# Engineering a Minibinder Against a Streptomyces SH3 Domain-Containing Protein

The surface covered by the binder was a set of strands and flanking loops on an SH3 domain-containing protein from Streptomyces. It offered an exposed strand edge, hydrophobic patches and several arginines. All structures and binding effects described here were computed, and none was measured.

Target sequence: MQARSDAFVRTVTLTKRGNPSAHLGRALVKGTAVPGRHQVTVSGTGCGRWVAGATLTVVSPAKTVKGKVIARTGLKVRQQPNSDSAVTGFFRSGEVIDLTCRKMGQPVGGNRTWYQVSMPKGYVAARYVKPAGPVPQCR

Starting binder, 72 residues: QPYRVYFDPSENYRRPSPETLARVREILAAEGDPDIYPERYLAVEFEVDGKKRALFLGDPKSGTLYILVLEN

This is the structural model for those sequences.
């Protein structure tokens, strides 16, 4: 079972894991991959030959400011800059994360600032993050 | 400034079931990377011949993409 893309450094062999079986591989995306859409093709030979496809989108890195998660229990990522919106992800305590921009939202411990993040996409309360430098406002 | 390459979660993101996430976490933990969290990575599911699924996971820190095909 193999995965191919013009965005990959090399063709990926997927190897069997676990029971029920799964197939796993690591793809290294080219540091020079052109930003935009790239086709990923997965192929196998069990029960006859088969091919499946998906789209990988390569995004140019935005300038980000590093931030350290200072919440002892970790930090939820929210869909909107408020604690009432859906949780879209989670960061561990002490994790260094990429902050895209800041915007105003629901106050958390008297702090109305929220940082946008992209992996996963969403917002984190600035109350629980120590930024390494100035975070620009979101447009 | 070094370019970072992302798998864009907004384009291909699908929320796996809790059972699928637990299985993915177990498999990825065996790869020895404690920073992998399947619930914050992009997942893409395929229907192949009615039974098989493909799951793609991103690691935004290293430019590594985990490619996982689950079988039912």
């Amino acid at each position: 079972m193999q995965a191919r893309s013009d965005a990959f450094v090399r063709t990926v062999t997927l190897t069997k894991r676990g029971n029920p079986s799964a197939h796993l591989g690591r793809a290294l995306v080219k540091g020079t991959a052109v930003p935009g859409r790239h086709q990923v093709t997965v192929s196998g030979t069990g029960c006859g030959r088969w091919v499946a496809g998906a789209t990988l989108t390569v995004v140019s890195p935005a300038k980000t400011v590093k931030g350290k998660v200072i919440a002892r229990t970790g930090l939820k990522v929210r869909q909107q800059p408020n604690s009432d919106s859906a949780v879209t992800g989670f960061f561990r305590s002490g994790e260094v994360i990429d902050l895209t921009c800041r915007k105003m939202g629901q106050p958390v411990g008297g702090n109305r600032t929220w940082y946008q993040v992209s992996m996963p996409k969403g917002y984190v309360a600035a109350r629980y993050v120590k930024p390494a430098g100035p975070v620009p406002q979101c447009r | 400034q070094p370019y970072r390459v992302y798998f864009d979660p907004s384009e291909n993101y699908r929320r796996p079931s809790p059972e699928t996430l637990a299985r993915v976490r177990e498999i990825l933990a065996a790869e020895g990377d404690p920073d992998i969290y399947p619930e914050r990575y992009l997942a893409v599911e395929f229907e192949v011949d009615g039974k098989k699924r493909a799951l793609f996971l991103g690691d935004p820190k290293s430019g590594t993409l985990y490619i996982l095909v689950l079988e039912n």

The binder's third strand paired with the target backbone between Ser21 and Val29. Each variant was compared with the parent sequence, the best design at that point. Below, mutated residues belong to the binder, and the residues they contacted belong to the target.

1. Pro2Arg, Glu11Asn and Phe56Glu were introduced together. Pro2 had grazed target Pro61, Glu11 had formed a salt bridge with Arg37, and Phe56 had rested on Val40, Val42 and Ala54. The combination was predicted to be strongly deleterious, and no reliable complex emerged. Placing a carboxylate on a hydrophobic patch was a likely cause, although Phe56Glu was not tested alone.

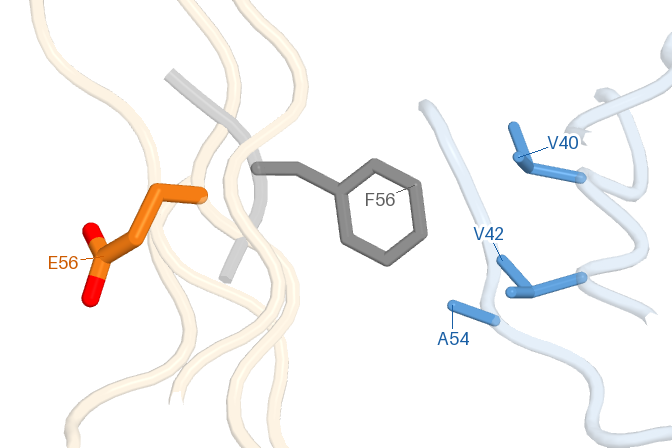
Phe56Glu beside target Val40, Val42 and Ala54, with the old side chain gray, the new one orange and target residues blue. Here and below, any dashes link polar atoms that lie close in one sampled model; some don't hold up in repeat predictions, and the text doesn't count them.

2. This variant carried Glu11Arg, Asp33Leu, Pro60Asp and Leu70Gly. Glu11 had paired with target Arg37, Asp33 had brushed Arg26, and Pro60 and Leu70 had lain against Met119 and Ala22, respectively. The predicted effect was deleterious. Leu33 packed against Arg26, but Arg11 and Asp60 made no lasting contact, Gly70 made little, and binder Glu71 lost its backbone hydrogen bond to Ser21. A flexible glycine may have frayed the strand end, compounding the other losses.

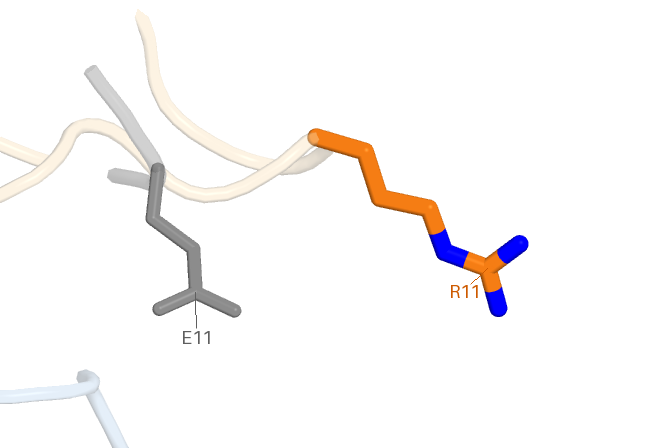
Glu11Arg, with the parent overlaid on the new pose and no target residue near enough to draw.

3. Val69Gln replaced a third-strand valine that touched target Met1 and shared a backbone hydrogen bond with His23. This single mutation was predicted to be strongly deleterious. The binder could no longer be placed with confidence, suggesting that the site needed a nonpolar side chain, ideally a β-branched one suited to a strand.

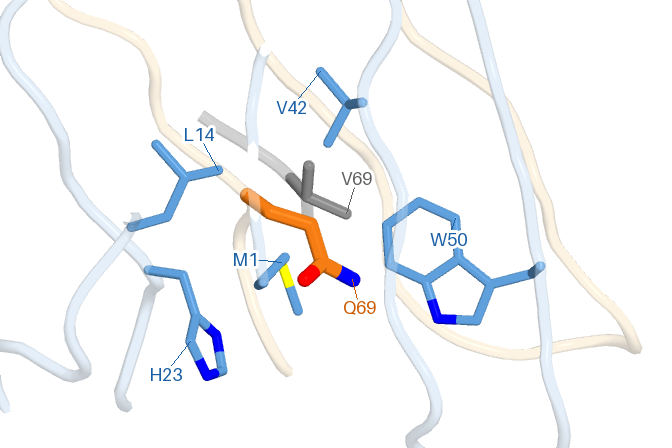
Val69Gln among target Met1, Leu14, His23, Val42 and Trp50.

4. Arg23Gln, Phe46Ile and Leu68Glu came next. Arg23 had hydrogen-bonded to the target backbone at Pro20 and Ser21, Phe46 had covered Ala52, Gly53 and Ala54, and Leu68 had met Leu24. Together they were predicted to be strongly deleterious, leaving no dependable binding mode. Plausible causes included removing a flat ring from a flat surface and setting a charge against leucine.

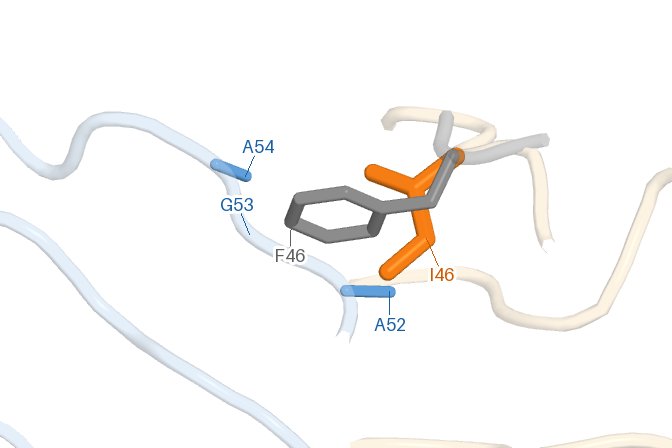
Phe46Ile with target Ala52, Gly53 and Ala54.

5. Lys52Met changed a second-strand residue lying against target Trp50. It was predicted to be neutral. Methionine kept that contact, so packing by a long side chain probably mattered more here than charge.

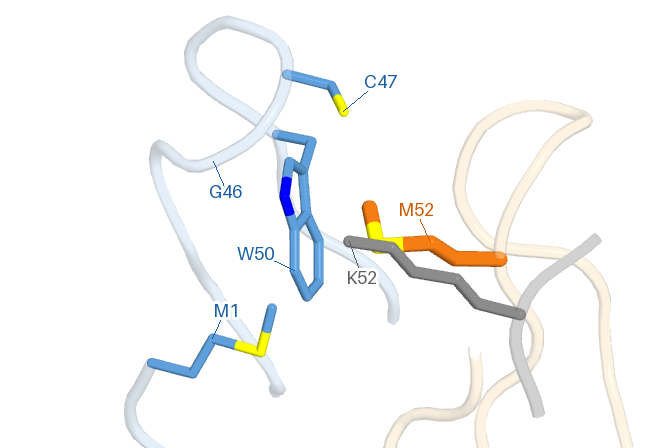
Lys52Met near target Met1, Gly46, Cys47 and Trp50.

6. Glu31Arg, Phe56Ala and Glu71Phe altered, respectively, a salt-bridge partner of target Arg17, the ring over Val40, Val42 and Ala54, and a residue backbone-paired with Ser21. The computed effect was strongly deleterious, and no trustworthy pose remained. Repulsion between arginines and a cavity left by alanine could both have contributed.

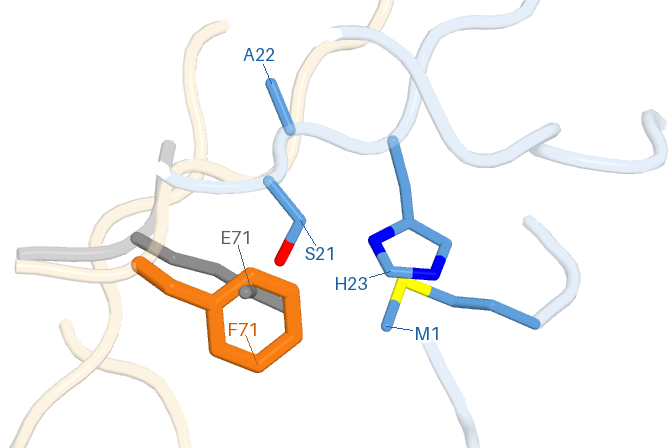
Glu71Phe near target Met1, Ser21, Ala22 and His23.

7. Arg23Glu reversed the charge of the helix residue that bonded to the target backbone at Pro20 and Ser21. The reversal was predicted to be neutral. Glu23 only skimmed Pro20, implying that those hydrogen bonds were dispensable and that Arg23Gln was an unlikely cause of the result in variant 4.

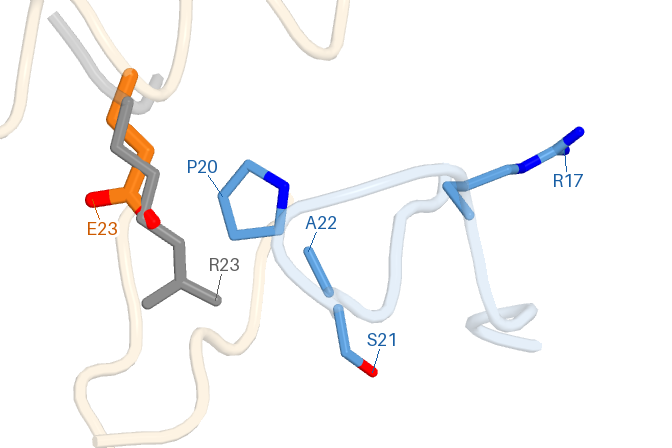
Arg23Glu with target Arg17, Pro20, Ser21 and Ala22.

8. Asp8Pro, Asp35Thr, Leu68Glu and Glu71His were combined. Asp8 had lightly touched target Thr57, Asp35 had formed a salt bridge with Arg92, Leu68 had packed against Leu24, and Glu71 had paired with Ser21. The set was predicted to be strongly deleterious, with no credible complex. Leu68Glu had now accompanied this outcome twice, which cast suspicion on a charge beside Leu24 without proving the case.

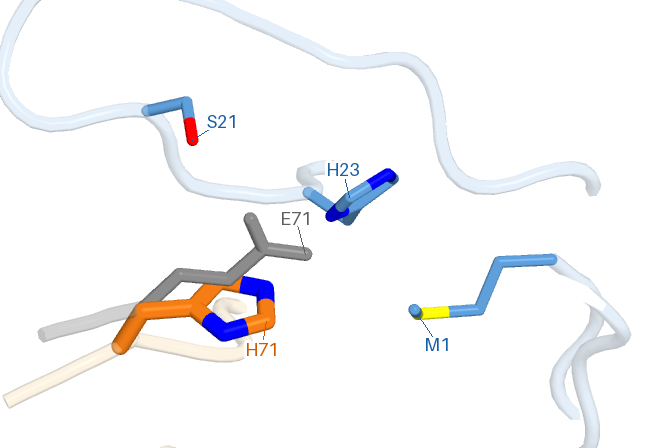
Glu71His near target Met1, Ser21 and His23.

9. Tyr6Arg replaced a ring in the binder's N-terminal loop that lay against target Val59 and Met119. The mutation was predicted to be beneficial and entered the parent sequence. Arg6 packed against Thr57 and Val59 and formed a backbone hydrogen bond with Thr57. Binder Asp8 gained a salt bridge to Arg37, while bridges to target Arg92 and Glu95 disappeared. The gain probably came from the loop settling along a second target strand, since Arg6 formed no salt bridge itself.

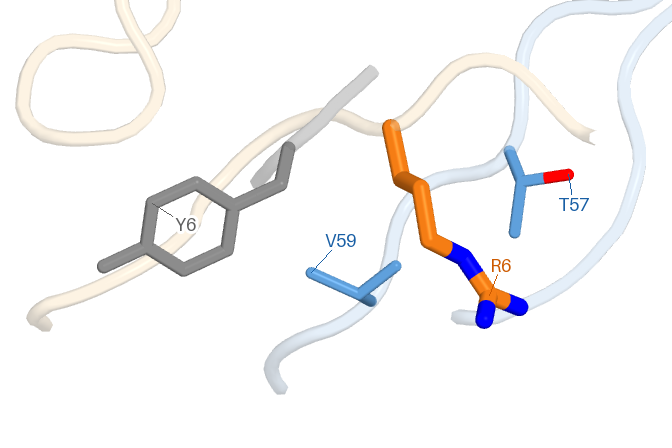
Tyr6Arg beside target Thr57 and Val59, with the parent overlaid on the new pose.

10. This variant combined Arg4Phe, Arg6Ser, Glu31Tyr and Val69Thr. Arg4 had bonded to the target backbone at Lys30 and Val59, Arg6 had lain along Thr57 and Val59, Glu31 had paired with Arg17, and Val69 had touched Met1. It was predicted to be strongly deleterious. Backbone pairing survived, but the Lys30 bond, the packing at position 6 and the Arg17 salt bridge did not, suggesting that pairing alone was insufficient. Thr69 kept valine's contacts, though its hydroxyl may have been costly to bury.

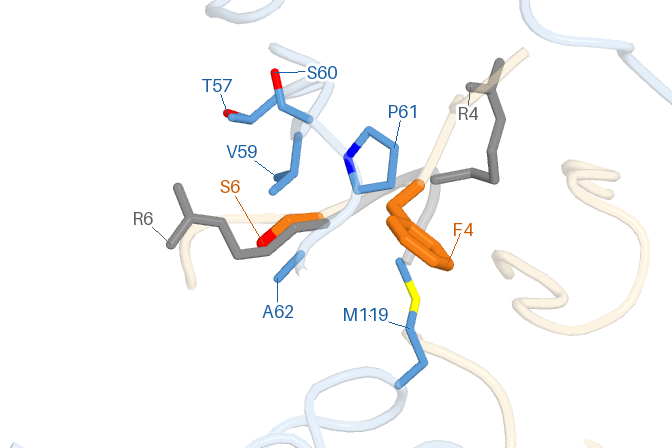
Arg4Phe and Arg6Ser, overlaid on the new pose, near target Thr57, Val59 and Met119.

11. Ile36Val shortened a loop residue that had no persistent target contact. The predicted effect was neutral. Valine likewise stayed clear of the target, which probably explained the tolerance.

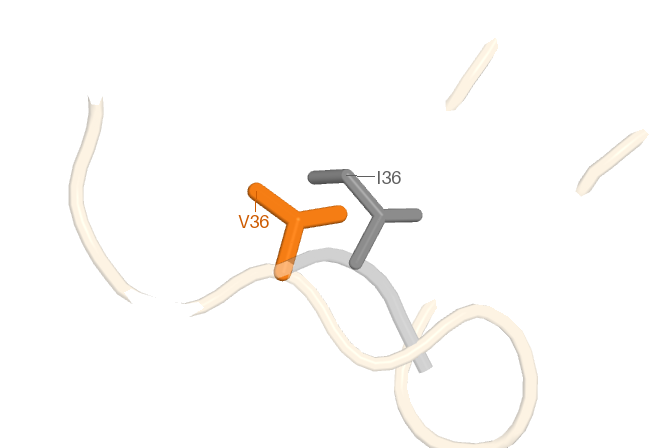
Ile36Val, overlaid on the new pose, with no target residue in drawing range.

12. Glu31Asp, Lys52Arg and Val69Ile were all conservative mutations. Glu31 had paired with target Arg17, Lys52 by now only brushed Trp50, and Val69 had contacted Met1 and His23. The trio was predicted to be beneficial and was carried forward. Asp31 formed salt bridges with both Arg17 and Arg26, Arg52 packed against Trp50, and Ile69 reached Val42 and Trp50 while keeping valine's contacts. Better charge pairing and fuller hydrophobic packing may each have helped.

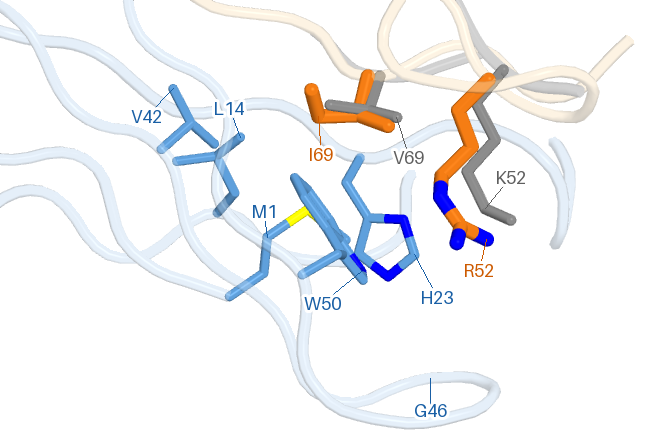
Val69Ile and Lys52Arg, overlaid on the new pose, with target Met1, His23, Val42 and Trp50.

13. Glu11Pro, Gly58Tyr and Leu68Phe followed. Glu11 had grazed target Thr55, Gly58 had lacked a stable contact, and Leu68 had rested on Leu24. Predicted to be beneficial, this variant became the parent sequence. Tyr58 reached Val29, Phe68 stayed on Leu24, and although Pro11 made no steady contact, nearby binder Asp8 gained hydrogen bonds to Thr55 and Thr57. Added aromatic surface and a stiffer loop were both possible reasons.

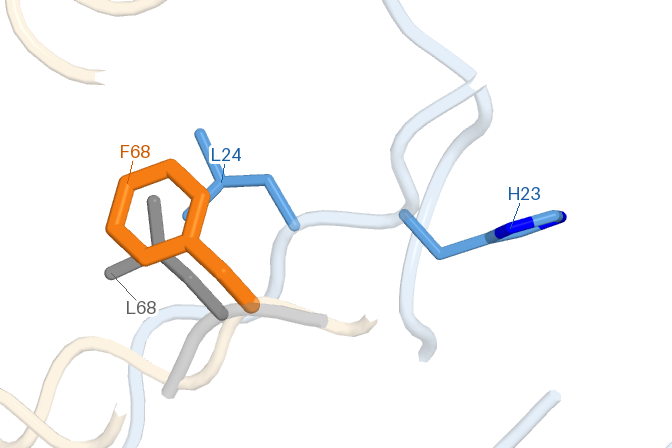
Leu68Phe beside target His23 and Leu24.

14. Phe56Trp, Ile67Phe and Glu71Thr were made together. Phe56 had covered target Val40 and Ala54, Ile67 had touched Phe8 and paired with Gly25, and Glu71 had paired with Ser21. The outcome was predicted to be deleterious. Trp56 shifted onto Val42, Ala52 and Ala54, and Phe67 added Ala3, Ala27, Val40 and Val42. However, Thr71 lost the backbone bond and binder Tyr58 left Val29. The larger rings may have crowded the interface despite their wider reach.

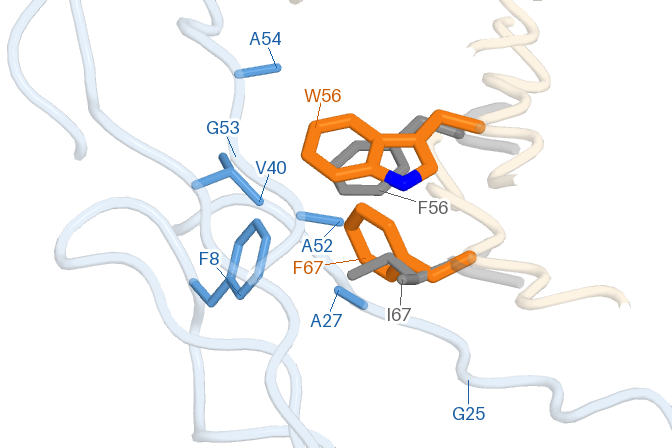
Ile67Phe and Phe56Trp with target Phe8, Ala27, Val40, Ala52 and Ala54.

15. This variant carried Tyr3Gln, Leu21Phe, Glu47Pro and Lys51Arg. Only Tyr3 had consistently touched the target, packing against Lys30, Gly31 and Val58 and bonding to the Gly31 backbone. The mutations were predicted to be beneficial, and all were kept. Gln3 hydrogen-bonded to the backbone of Lys30, Gly31 and Ala33, and Arg51 reached Cys47, while Phe21 and Pro47 remained off the interface. An amide, able to donate and accept hydrogen bonds, plausibly suited this target loop, but its contribution was not isolated.

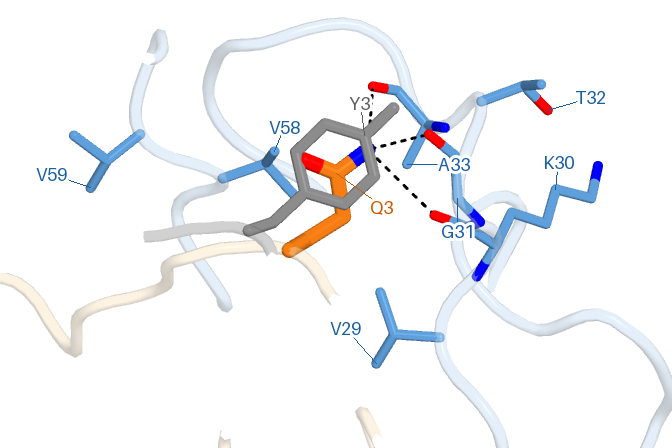
Tyr3Gln beside the target loop from Val29 to Ala33, with Val58 and Val59.

16. Arg4Ile, Arg51Met and Thr64Tyr changed residues that contacted target Val59, Cys47 and Arg26, respectively. They were predicted to be deleterious. Ile4 retained Val59 and Tyr64 spread over Arg26, Ala27 and Leu28, but Met51 lost its contact, and binder Tyr13 withdrew from Ala54 and Thr55. These losses may have outweighed the extra packing, though the contacts gave no clear explanation.

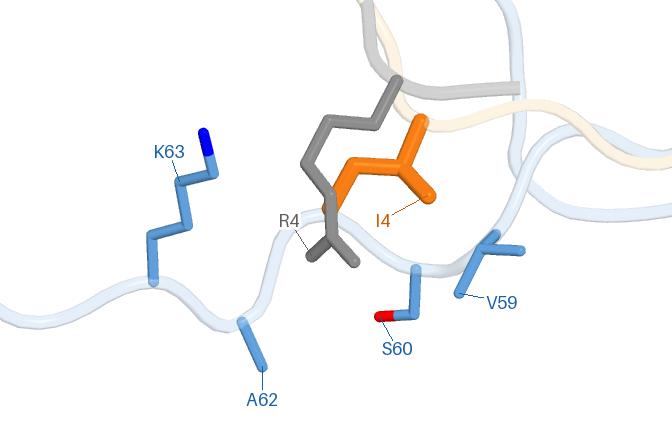
Arg4Ile near target Val59, Ser60, Ala62 and Lys63.

Variant 15 was the best design overall. It accumulated the mutations of variants 9, 12, 13 and 15, had a confidently modelled interface, and was predicted to be far better than the starting binder.

Final sequence: QPQRVRFDPSPNYRRPSPETFARVREILAADGDPDIYPERYLAVEFPVDGRRRALFLYDPKSGTLYIFILEN

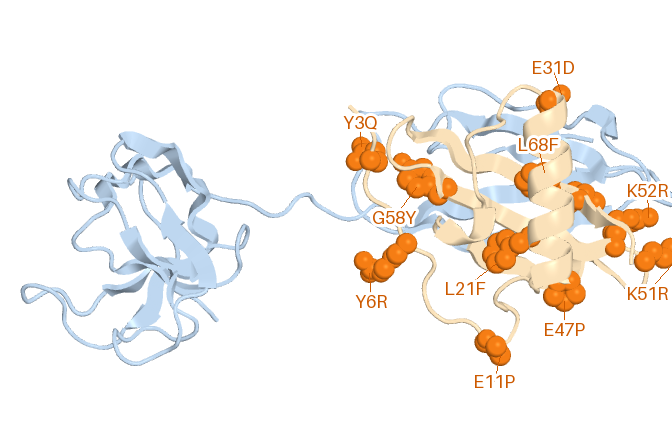
The final complex, with the target pale blue, the binder pale orange and side chains that differ from the start as orange spheres.

The predictions favored a binder that paired with two stretches of target backbone: binder positions 63 to 69 along His23 to Val29, and positions 4 and 6 along Val59 and Thr57. Nonpolar side chains supported this pairing, with binder Leu65 and Ile67 on target Phe8, Phe68 on Leu24, and Ile69 against Met1, Val42 and Trp50. Binder rings at 46 and 56 covered the patch around target Ala54, and Tyr58 covered Val29. Around this core, the favored binder had an amide at 3 for the target's loop backbone, arginine at 6, acids at 8 and 31 facing target arginines, and a long side chain at 52 against Trp50. Positions 23 and 36 tolerated the single mutations tried. The predictions argued most directly against glutamine at 69. Less certainly, because the mutations came in groups, they disfavored charge at 56 or 68, loss of the rings at 46 and 56 or the acid at 31, glycine at 70, and extra bulk at 56 and 67 together.